W15 is the only tryptophan in this site. It sits on a helix of the target, ribonuclease VapC from Micromonosporaceae, on a surface otherwise crowded with arginines: R17, R19, R34, R51, R62 and R63. Acidic E32, E33, D46 and E65 lie among them, and L18, L28, L31 and L66 supply the greasy patches. Everything said here about structure or binding rests on computed predictions, not on measurements.

Target, ribonuclease VapC (possibly one domain of it): MTPPPGLYLIDTSAWGRLRQPIVGKRILALLEERLAATCLPLDLEDGRSARDFRNAMTIRARRAELMIDLPITPAVATRARDLQLALTARGHHRAASPVDLMVAASAAEYAATVLHYDRDFDLLAEVGGPRSEWVSPPGTLA

Starting binder, a 79-residue minibinder: NLKYMSKKEARKYRRKLKKLVRELVRQDKKLMKQQANGEPLDYSDMGEFYAGSGEDYNSPEWKDYVEHLEKFINQEDDQ

Here is the predicted structure of the unmutated complex.
């Protein structure tokens, strides 16, 4: 499956800040254009925010309805492993979480940009990870 | 973007997007009211959309944002 050009994979560090004006305006514009994407690791990480079963069902339905799913393929898995080795070669093997590695690998495989508020994606870009974009400059949001 | 969808599909998608935006407005107005009353801000109803501490929900920027969201909700669907 080939996703539309210009897709943004929305990291939970950005999605969780949706109510902040700068973040909300950016992400809502992407949603209006059907340019927002998700993947399984992000769905699972965001789902940890559920208050109860009913809220979990709402969260799951909302993400599925509003965002384009980027499937986790064997190629994504291989790239995530390679990114971890690349970080390790530079002594940074503890820097990125397994979720960050899978998100970065998915974005790279589908030529999507990671939209985030998490410095780990800068480090991943340094070792051949995907394009990434701070939803707002570092230090400007809570 | 929406031009890859039928008119029916696009209307359905926009209804789902408006549902999210209505939830955001409801949460923001709750915080605005609590702050205006000098009450502690209650984030328990926020779910996955946490707010940063120390926000001034009565600032011009925040009020402009809530107005922006309300305009989005009130836009008519394309015929």
């Amino acid at each position: 499956m080939t996703p539309p050009p210009g897709l943004y994979l929305i990291d939970t560090s950005a999605w969780g800040r949706l109510r902040q004006p700068i973040v909300g305006k950016r992400i809502l514009a992407l949603l209006e254009e059907r340019l927002a994407a998700t993947c399984l690791p992000l769905d699972l990480e965001d789902g940890r925010s559920a208050r109860d079963f009913r809220n979990a069902m709402t969260i799951r339905a909302r993400r599925a309805e509003l965002m384009i799913d980027l499937p986790i393929t064997p190629a994504v898995a291989t790239r995530a492993r390679d990114l971890q080795l690349a970080l390790t070669a530079r002594g940074h093997h503890r820097a990125a979480s397994p979720v960050d590695l899978m998100v970065a690998a998915s974005a790279a495989e589908y030529a999507a940009t990671v939209l985030h508020y998490d410095r780990d994606f800068d480090l991943l870009a340094e070792v051949g990870g995907p394009r990434s974009e701070w939803v707002s400059p570092p230090g400007t949001l809570a | 973007n929406l031009k890859y969808m039928s008119k029916k599909e696009a209307r359905k998608y926009r209804r789902k997007l408006k549902k999210l935006v209505r939830e955001l407005v409801r949460q923001d107005k709750k915080l605005m009211k609590q702050q205006a009353n000098g009450e502690p801000l209650d984030y328990s109803d926020m779910g996955e959309f946490y707010a940063g501490s120390g926000e001034d929900y009565n600032s011009p920027e925040w009020k402009d944002y809530v107005e922006h969201l309300e305009k989005f909700i009130n836009q008519e669907d394309d015929q």

The binder met this surface with two helices and the loop between them. On helix 1, Y13, L17, L20 and L24 lay against the target's leucines, while R14, K16 and D28 formed salt bridges with target E32, E65 and R19. In the loop, E48 hydrogen-bonded to W15 and paired with R62, and F49 covered W15, L18 and R19. On helix 2, W62 and Y65 covered P21, and F72 rested on E32. This design was the first parent.

### S44->Y + Y65->R

Introducing S44->Y + Y65->R was predicted to leave binding to the target intact, so the parent stayed. In the loop, S44 had only grazed target R51; Y44 lay against it, and its side chain hydrogen-bonded to the R51 backbone. On helix 2, R65 kept Y65's side-chain bond to the L18 backbone and added one to R19, but lost contact with G24 and K25. The gains and losses may have offset each other.

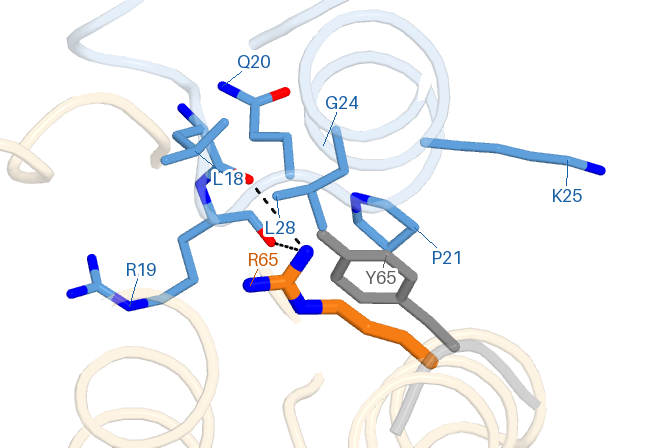
Close-up of Y65->R near target R19, P21, G24 and K25, with the old side chain gray, the new one orange and the target's residues blue. Dashes in these pictures mark polar contacts in a single prediction; the text counts only contacts that most of the models share.

### Y13->W + S44->Y

Y13->W + S44->Y seemed, by prediction, to leave affinity intact, and the parent was kept. On helix 1, the Y13 side chain had hydrogen-bonded to the backbone of target L31 and L66. W13 lost both bonds and its contact with L31, keeping R34 and L66. Y44 again lay against R51, this time bonding through its own backbone. A plausible reason for the even result is that tryptophan's broad aromatic surface compensated for the missing hydroxyl.

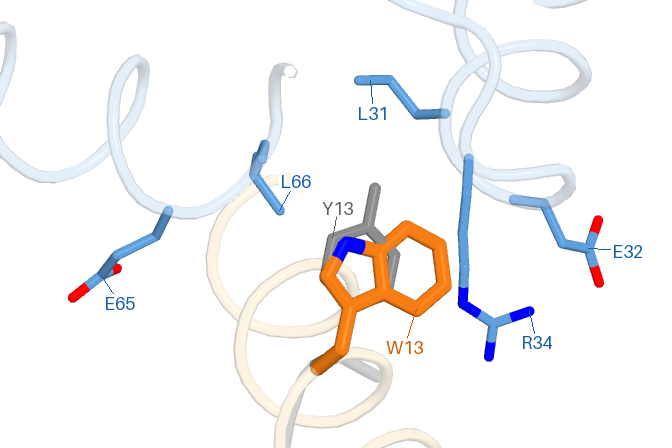
Close-up of Y13->W beside target L31, R34 and L66.

### L24->I + D28->I + A51->K

As a variant of the parent, L24->I + D28->I + A51->K was a stronger predicted binder of the target, and all three substitutions were carried forward. On helix 1, I24 stayed on target L18 and also reached R19, while I28 gave up D28's salt bridge with R19 and merely brushed it. In the loop, K51 skimmed Q20 and A142. Elsewhere, Q27 gained a hydrogen bond to R19, but E48 lost its bond to W15. The contacts don't show which substitution deserves the credit.

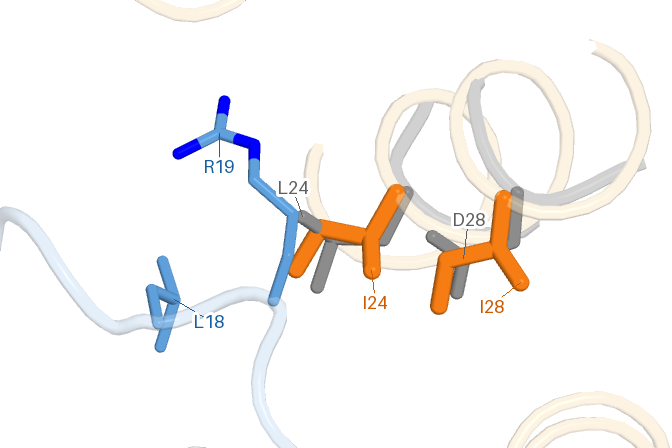
Close-up of L24->I and D28->I against target L18 and R19.

### R14->V + K16->I + L20->F

The mutant R14->V + K16->I + L20->F behaved in prediction as a binder equivalent to the parent, which was retained. All three positions are on helix 1. V14 lost the salt bridge with target E32, and I16 still covered E65 but could not pair with its charge. F20 kept L20's contacts with L18, R62 and L66 and added W15. That extra aromatic contact may have made up for the lost charge pairs.

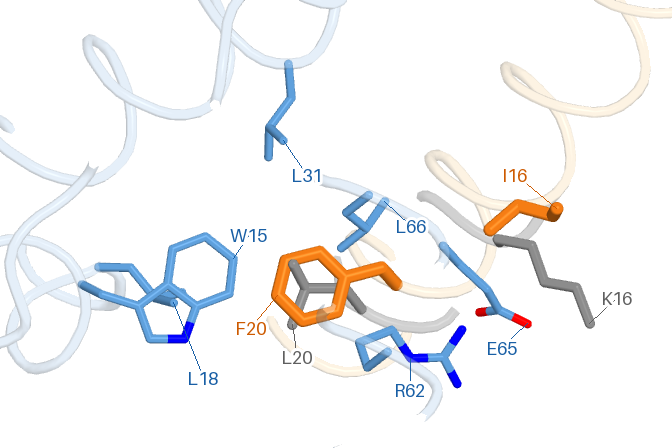
Close-up of K16->I and L20->F near target W15, L18, R62, E65 and L66.

### N1->Q + E48->S

With N1->Q + E48->S made, the binder was predicted to bind the target equally well; neither was carried forward. At the chain's start, N1 had skimmed target P4, E33 and R34, and Q1 touched only R34. In the loop, E48 was modelled in this comparison with a salt bridge to target R48 and a backbone hydrogen bond to S49. S48, small and uncharged, only grazed S49. The contacts don't explain why this loss cost nothing.

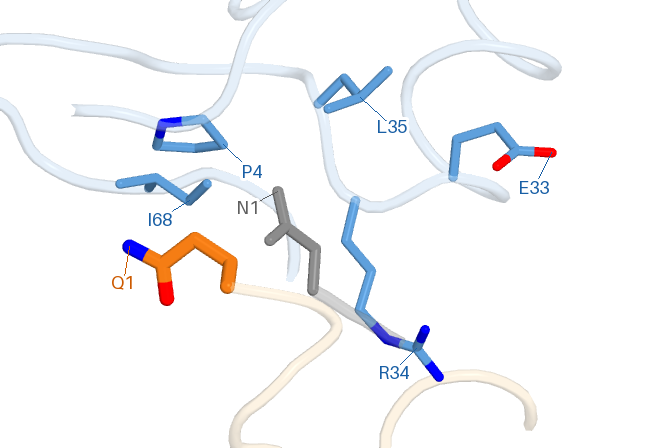
Close-up of N1->Q near target P4, E33 and R34.

### Y13->Q + F72->Y

Introducing Y13->Q + F72->Y was predicted to leave binding intact, and the parent did not change. On helix 1, the Q13 side chain kept the bonds to the backbone of target L31 and L66 and gained one to R34, though it now rested on E32 instead of L31, R34 and L66. On helix 2, Y72 kept E32 but lost target L28. The salt bridges from R14 and K16 also disappeared. Glutamine's polar side chain probably stood in for the tyrosine hydroxyl.

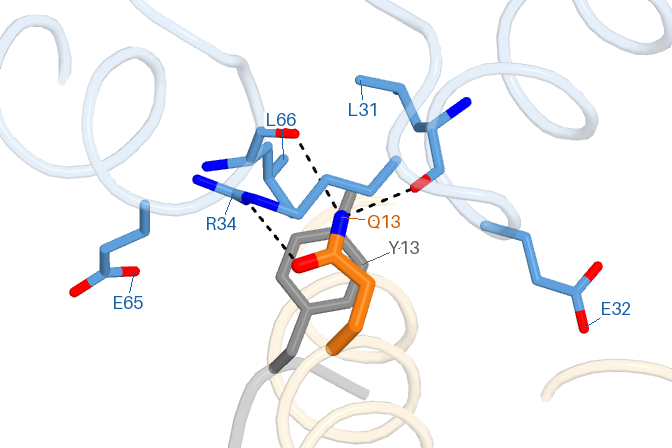
Close-up of Y13->Q beside target L31, E32, R34 and L66.

### I28->W + K51->I + S53->W

I28->W + K51->I + S53->W seemed, by prediction, to diminish affinity, so the parent stood. On helix 1, W28 lay against target R19, and its side chain bonded to the R19 backbone, where I28 had only brushed past. In the loop, I51 skimmed Q20 and A142 just as K51 had, and W53, like S53, found no lasting target contact. R14 lost its salt bridge with E32, and W62 lost R19. These contacts don't settle which substitution did the harm.

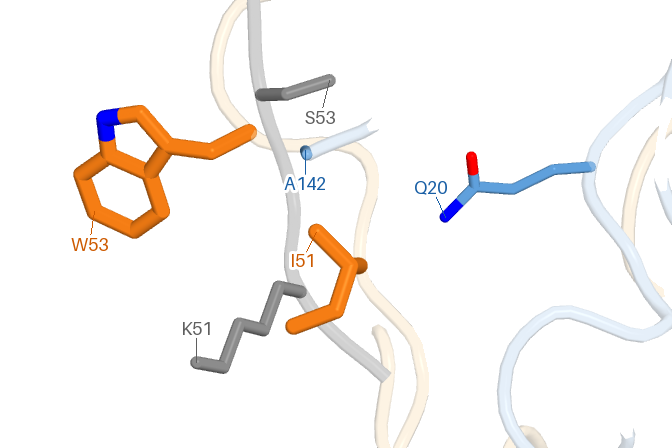
Close-up of K51->I and S53->W near target Q20 and A142.

### V21->I + F49->L

As a variant of the parent, V21->I + F49->L was an equally effective predicted binder, and the parent remained in place. On helix 1, I21 settled against target L28, which V21 had only grazed. In the loop, L49 kept T12 and exchanged E45 for D46 and S49. L17 lost L66, while L2 gained I68. Leucine is still bulky and nonpolar, which may be why the phenylalanine ring was not missed.

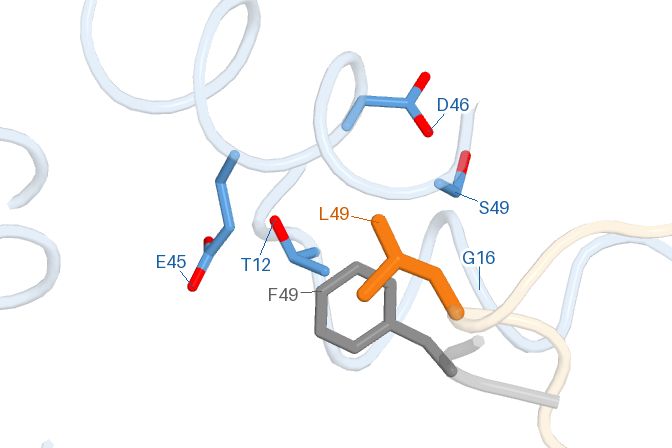
Close-up of F49->L near target T12, E45, D46 and S49.

### E23->Y + W62->S

The mutant E23->Y + W62->S behaved in prediction as a binder equivalent to the parent, and neither substitution was kept. On helix 1, Y23 replaced E23's salt bridges with target R19 and R62 by contact with R62 alone. On helix 2, W62 had covered R19, Q20 and P21; the much smaller S62 only grazed P21. I28 gained contact with R19, which may have softened the loss.

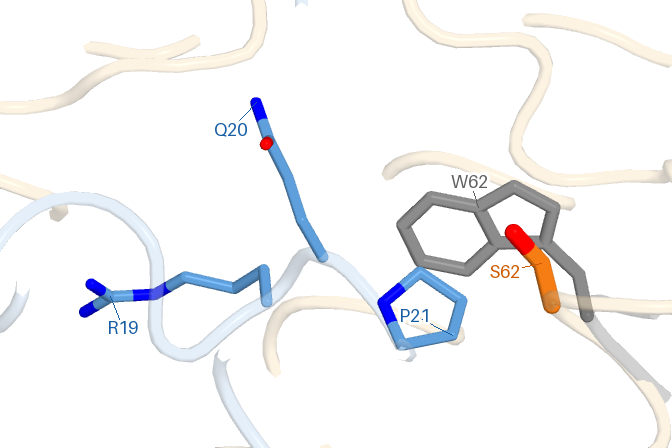
Close-up of W62->S near target R19, Q20 and P21.

### I28->L + F72->V

With I28->L + F72->V made, the binder was predicted to bind equally well, leaving the parent unchanged. On helix 1, the binder's L28 settled against target R19, which I28 had merely brushed. On helix 2, the smaller V72 only skimmed E32 and lost the target's own L28, both of which F72 had covered. The gain at one position may have balanced the loss at the other.

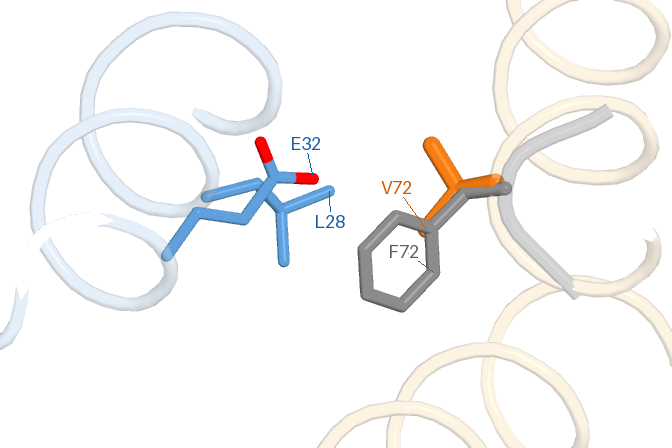
Close-up of F72->V near target L28 and E32.

### K16->Y + V21->Q + G47->S

Introducing K16->Y + V21->Q + G47->S was predicted to leave binding to the target intact, so none of the three was adopted. On helix 1, Y16 lost the salt bridge with target E65 but covered both E65 and L66, and Q21 lay against L28. In the loop, S47 brushed G16 and S49. R14's salt bridge with E32 vanished too. Tyrosine's larger surface may have offset the lost charge at position 16.

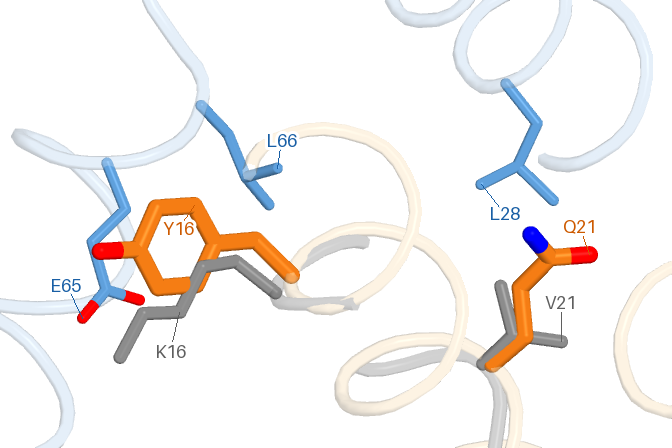
Close-up of K16->Y and V21->Q near target L28, E65 and L66.

### D45->W + W62->Q

D45->W + W62->Q seemed, by prediction, to leave affinity intact, and the parent was kept. In the loop, W45 bonded to target R51 through its backbone, where D45 had only grazed it. On helix 2, Q62 stayed on P21 and its side chain bonded to the R19 backbone, replacing the broad contact W62 had made with R19 and Q20. That polar bond may have compensated for the smaller surface.

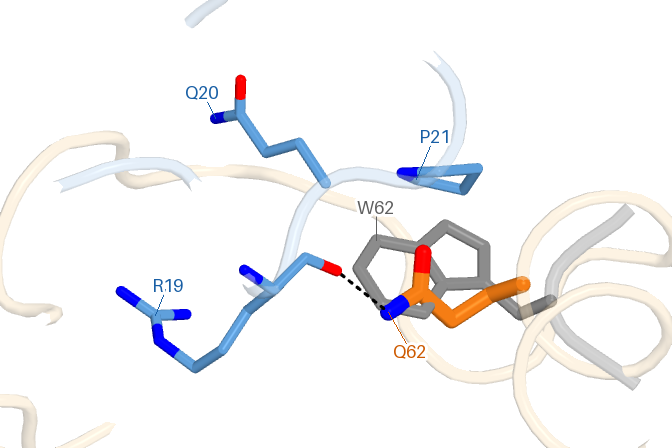
Close-up of W62->Q near target R19, Q20 and P21.

### A10->R + W62->Y

As a variant of the parent, A10->R + W62->Y was a stronger predicted binder of the target, and both substitutions joined the new parent. R10, on helix 1, had no lasting target contact, and neither had A10. On helix 2, Y62 kept P21 but gave up R19 and Q20. Q27, I28 and L31 then all lay against R19, while E23 lost its salt bridge with R62. The smaller ring may have left R19 freer to meet helix 1, but the two substitutions were not separated.

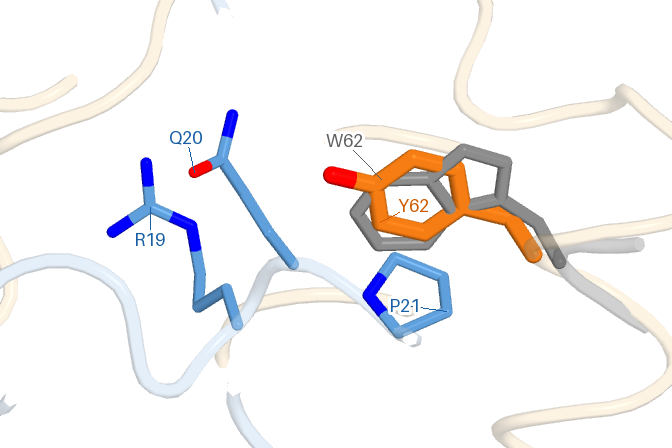
Close-up of W62->Y near target R19, Q20 and P21.

### R14->F + E48->D + E55->D

The mutant R14->F + E48->D + E55->D behaved in prediction as a binder equivalent to the parent, which stayed. On helix 1, F14 covered target E32 without a salt bridge. In the loop, D48 kept the hydrogen bond to W15 and the salt bridge with R62 but lost the backbone bond to S49. D55 kept its bond to Q20 and lost contact with A142. Aspartate is shorter but carries the same charge, which probably preserved the key pairings.

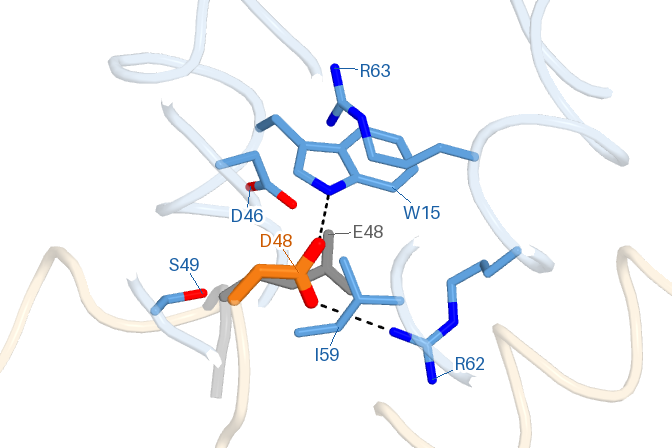
Close-up of E48->D near target W15, D46, S49, I59 and R62.

### L17->F + I24->K

With L17->F + I24->K made, the binder was predicted to bind the target worse, and the parent was retained. Both positions are on helix 1. F17 kept target L28, L31 and E32 but lost L66. K24 still touched L18 and R19, yet it set a positive charge close to R19 and R62. Repulsion between like charges probably contributed, though F17 cannot be cleared.

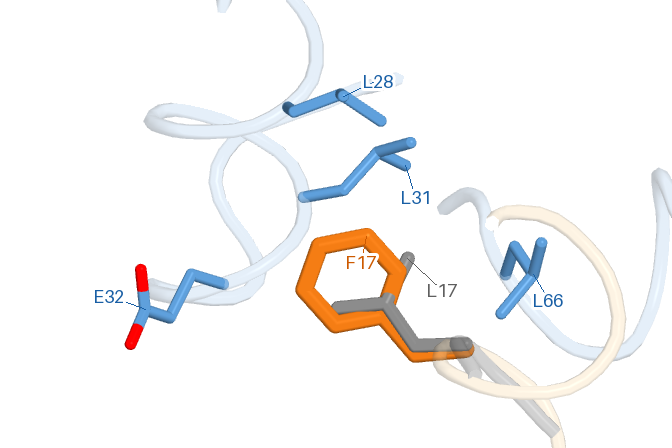
Close-up of L17->F near target L28, L31, E32 and L66.

### L20->F + K51->E

Introducing L20->F + K51->E was predicted to leave binding intact, and the parent carried on unchanged. On helix 1, F20 again added W15 to L20's contacts with target L18, R62 and L66. In the loop, K51 had covered T12, S13, G16 and R17 and bonded to G16 backbone to backbone; E51 lost all of this and only grazed R19. The added aromatic contact may have offset that loss.

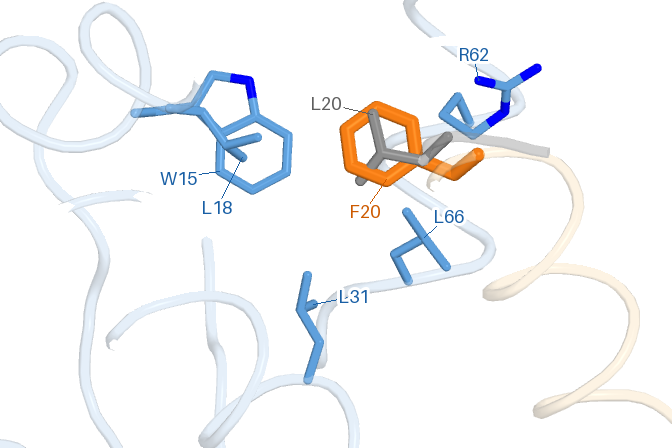
Close-up of L20->F near target W15, L18, R62 and L66.

### I24->L + Y57->H

I24->L + Y57->H seemed, by prediction, to leave affinity intact, so neither was carried forward. On helix 1, L24 stayed on target L18 but lost R19. In the loop, H57 brushed R19 just as Y57 had. Q27 lost its hydrogen bond to R19, while the K51 backbone gained one. Leucine and isoleucine are alike in size and greasiness, which fits the even result.

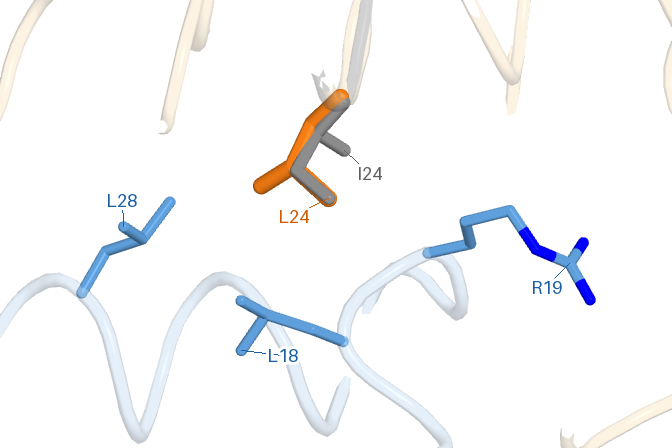
Close-up of I24->L near target L18 and R19.

### K16->L + E23->G + Y62->W

As a variant of the parent, K16->L + E23->G + Y62->W was a weaker predicted binder, and the parent held. On helix 1, L16 covered target E65 without the salt bridge, and G23 lost E23's light touch on R62. On helix 2, W62 covered P21, as Y62 had. Q27 and I28 both lost R19, and R14 lost its salt bridge with E32. The contacts don't single out one substitution as the cause.

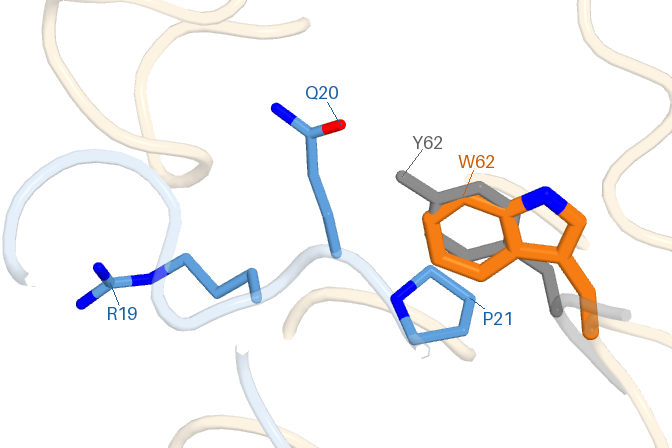
Close-up of Y62->W near target R19, Q20 and P21.

### K16->D + L69->N + F72->Y

The mutant K16->D + L69->N + F72->Y behaved in prediction as a badly compromised binder, far worse than the parent. The model gave no trustworthy placement at the site, so no new contacts can be described. In the parent, K16 on helix 1 paired with target E65, while L69 and F72 on helix 2 grazed L28 and covered E32. D16 would put a negative charge where E65 already has one, a likely contributor, though the three were not separated.

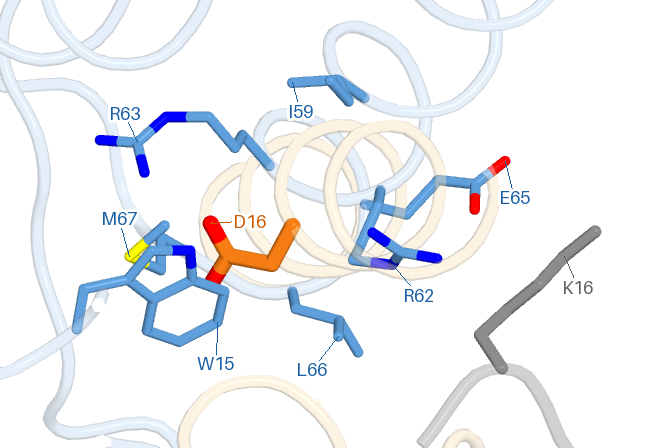
Close-up of K16->D, laid onto the earlier design's pose, near target R62, E65 and L66.

### The final design

The last parent was the overall best, predicted to bind better than the starting design. It carries A10->R, L24->I, D28->I, A51->K and W62->Y.

Final binder: NLKYMSKKERRKYRRKLKKLVREIVRQIKKLMKQQANGEPLDYSDMGEFYKGSGEDYNSPEYKDYVEHLEKFINQEDDQ

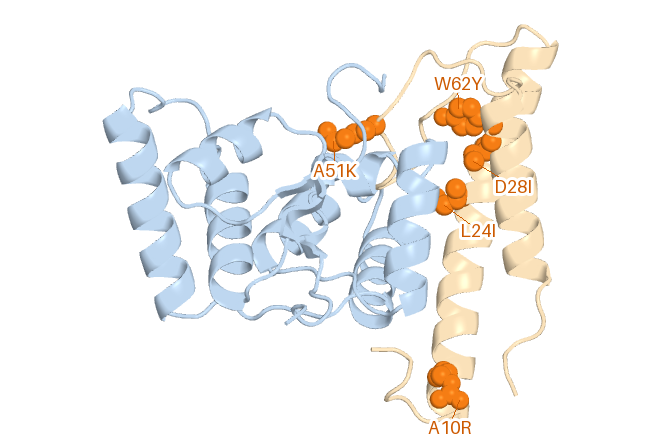
The whole final complex, with the target pale blue, the binder pale orange and the side chains that differ from the start shown as orange spheres.

### What this target wants from a binder

The predictions favor a greasy stripe along helix 1. L17, L20 and I24 cover target L18, L28, L31 and L66. Leucine or phenylalanine served at 20, and leucine or isoleucine at 24. Lysine at 24 and phenylalanine at 17 appeared only together, in a weaker mutant, so both are best avoided.

Around that stripe, charge should oppose the target's. K16 suits E65, and R14 suits E32, though uncharged replacements at either position were often tolerated. An acid at 16 is the clearest thing to avoid, with the caution that it was tried only in company. At 13, a side chain that can hydrogen-bond to the L31 and L66 backbone fits well, but tryptophan also held even.

In the loop, an acid at 48 can answer both W15 and R62, and a bulky nonpolar residue suits 49. Lysine at 51 belongs to the best design, yet glutamate there, alongside F20, cost nothing visible.

On helix 2, Y65 bonds to the L18 backbone and covers P21, and position 62 needs only modest contact with P21. Tyrosine there came with a gain, while serine and glutamine held even. Finally, R19 rewards attention: both improved designs gathered more of helix 1 around it, without relying on the original D28 salt bridge.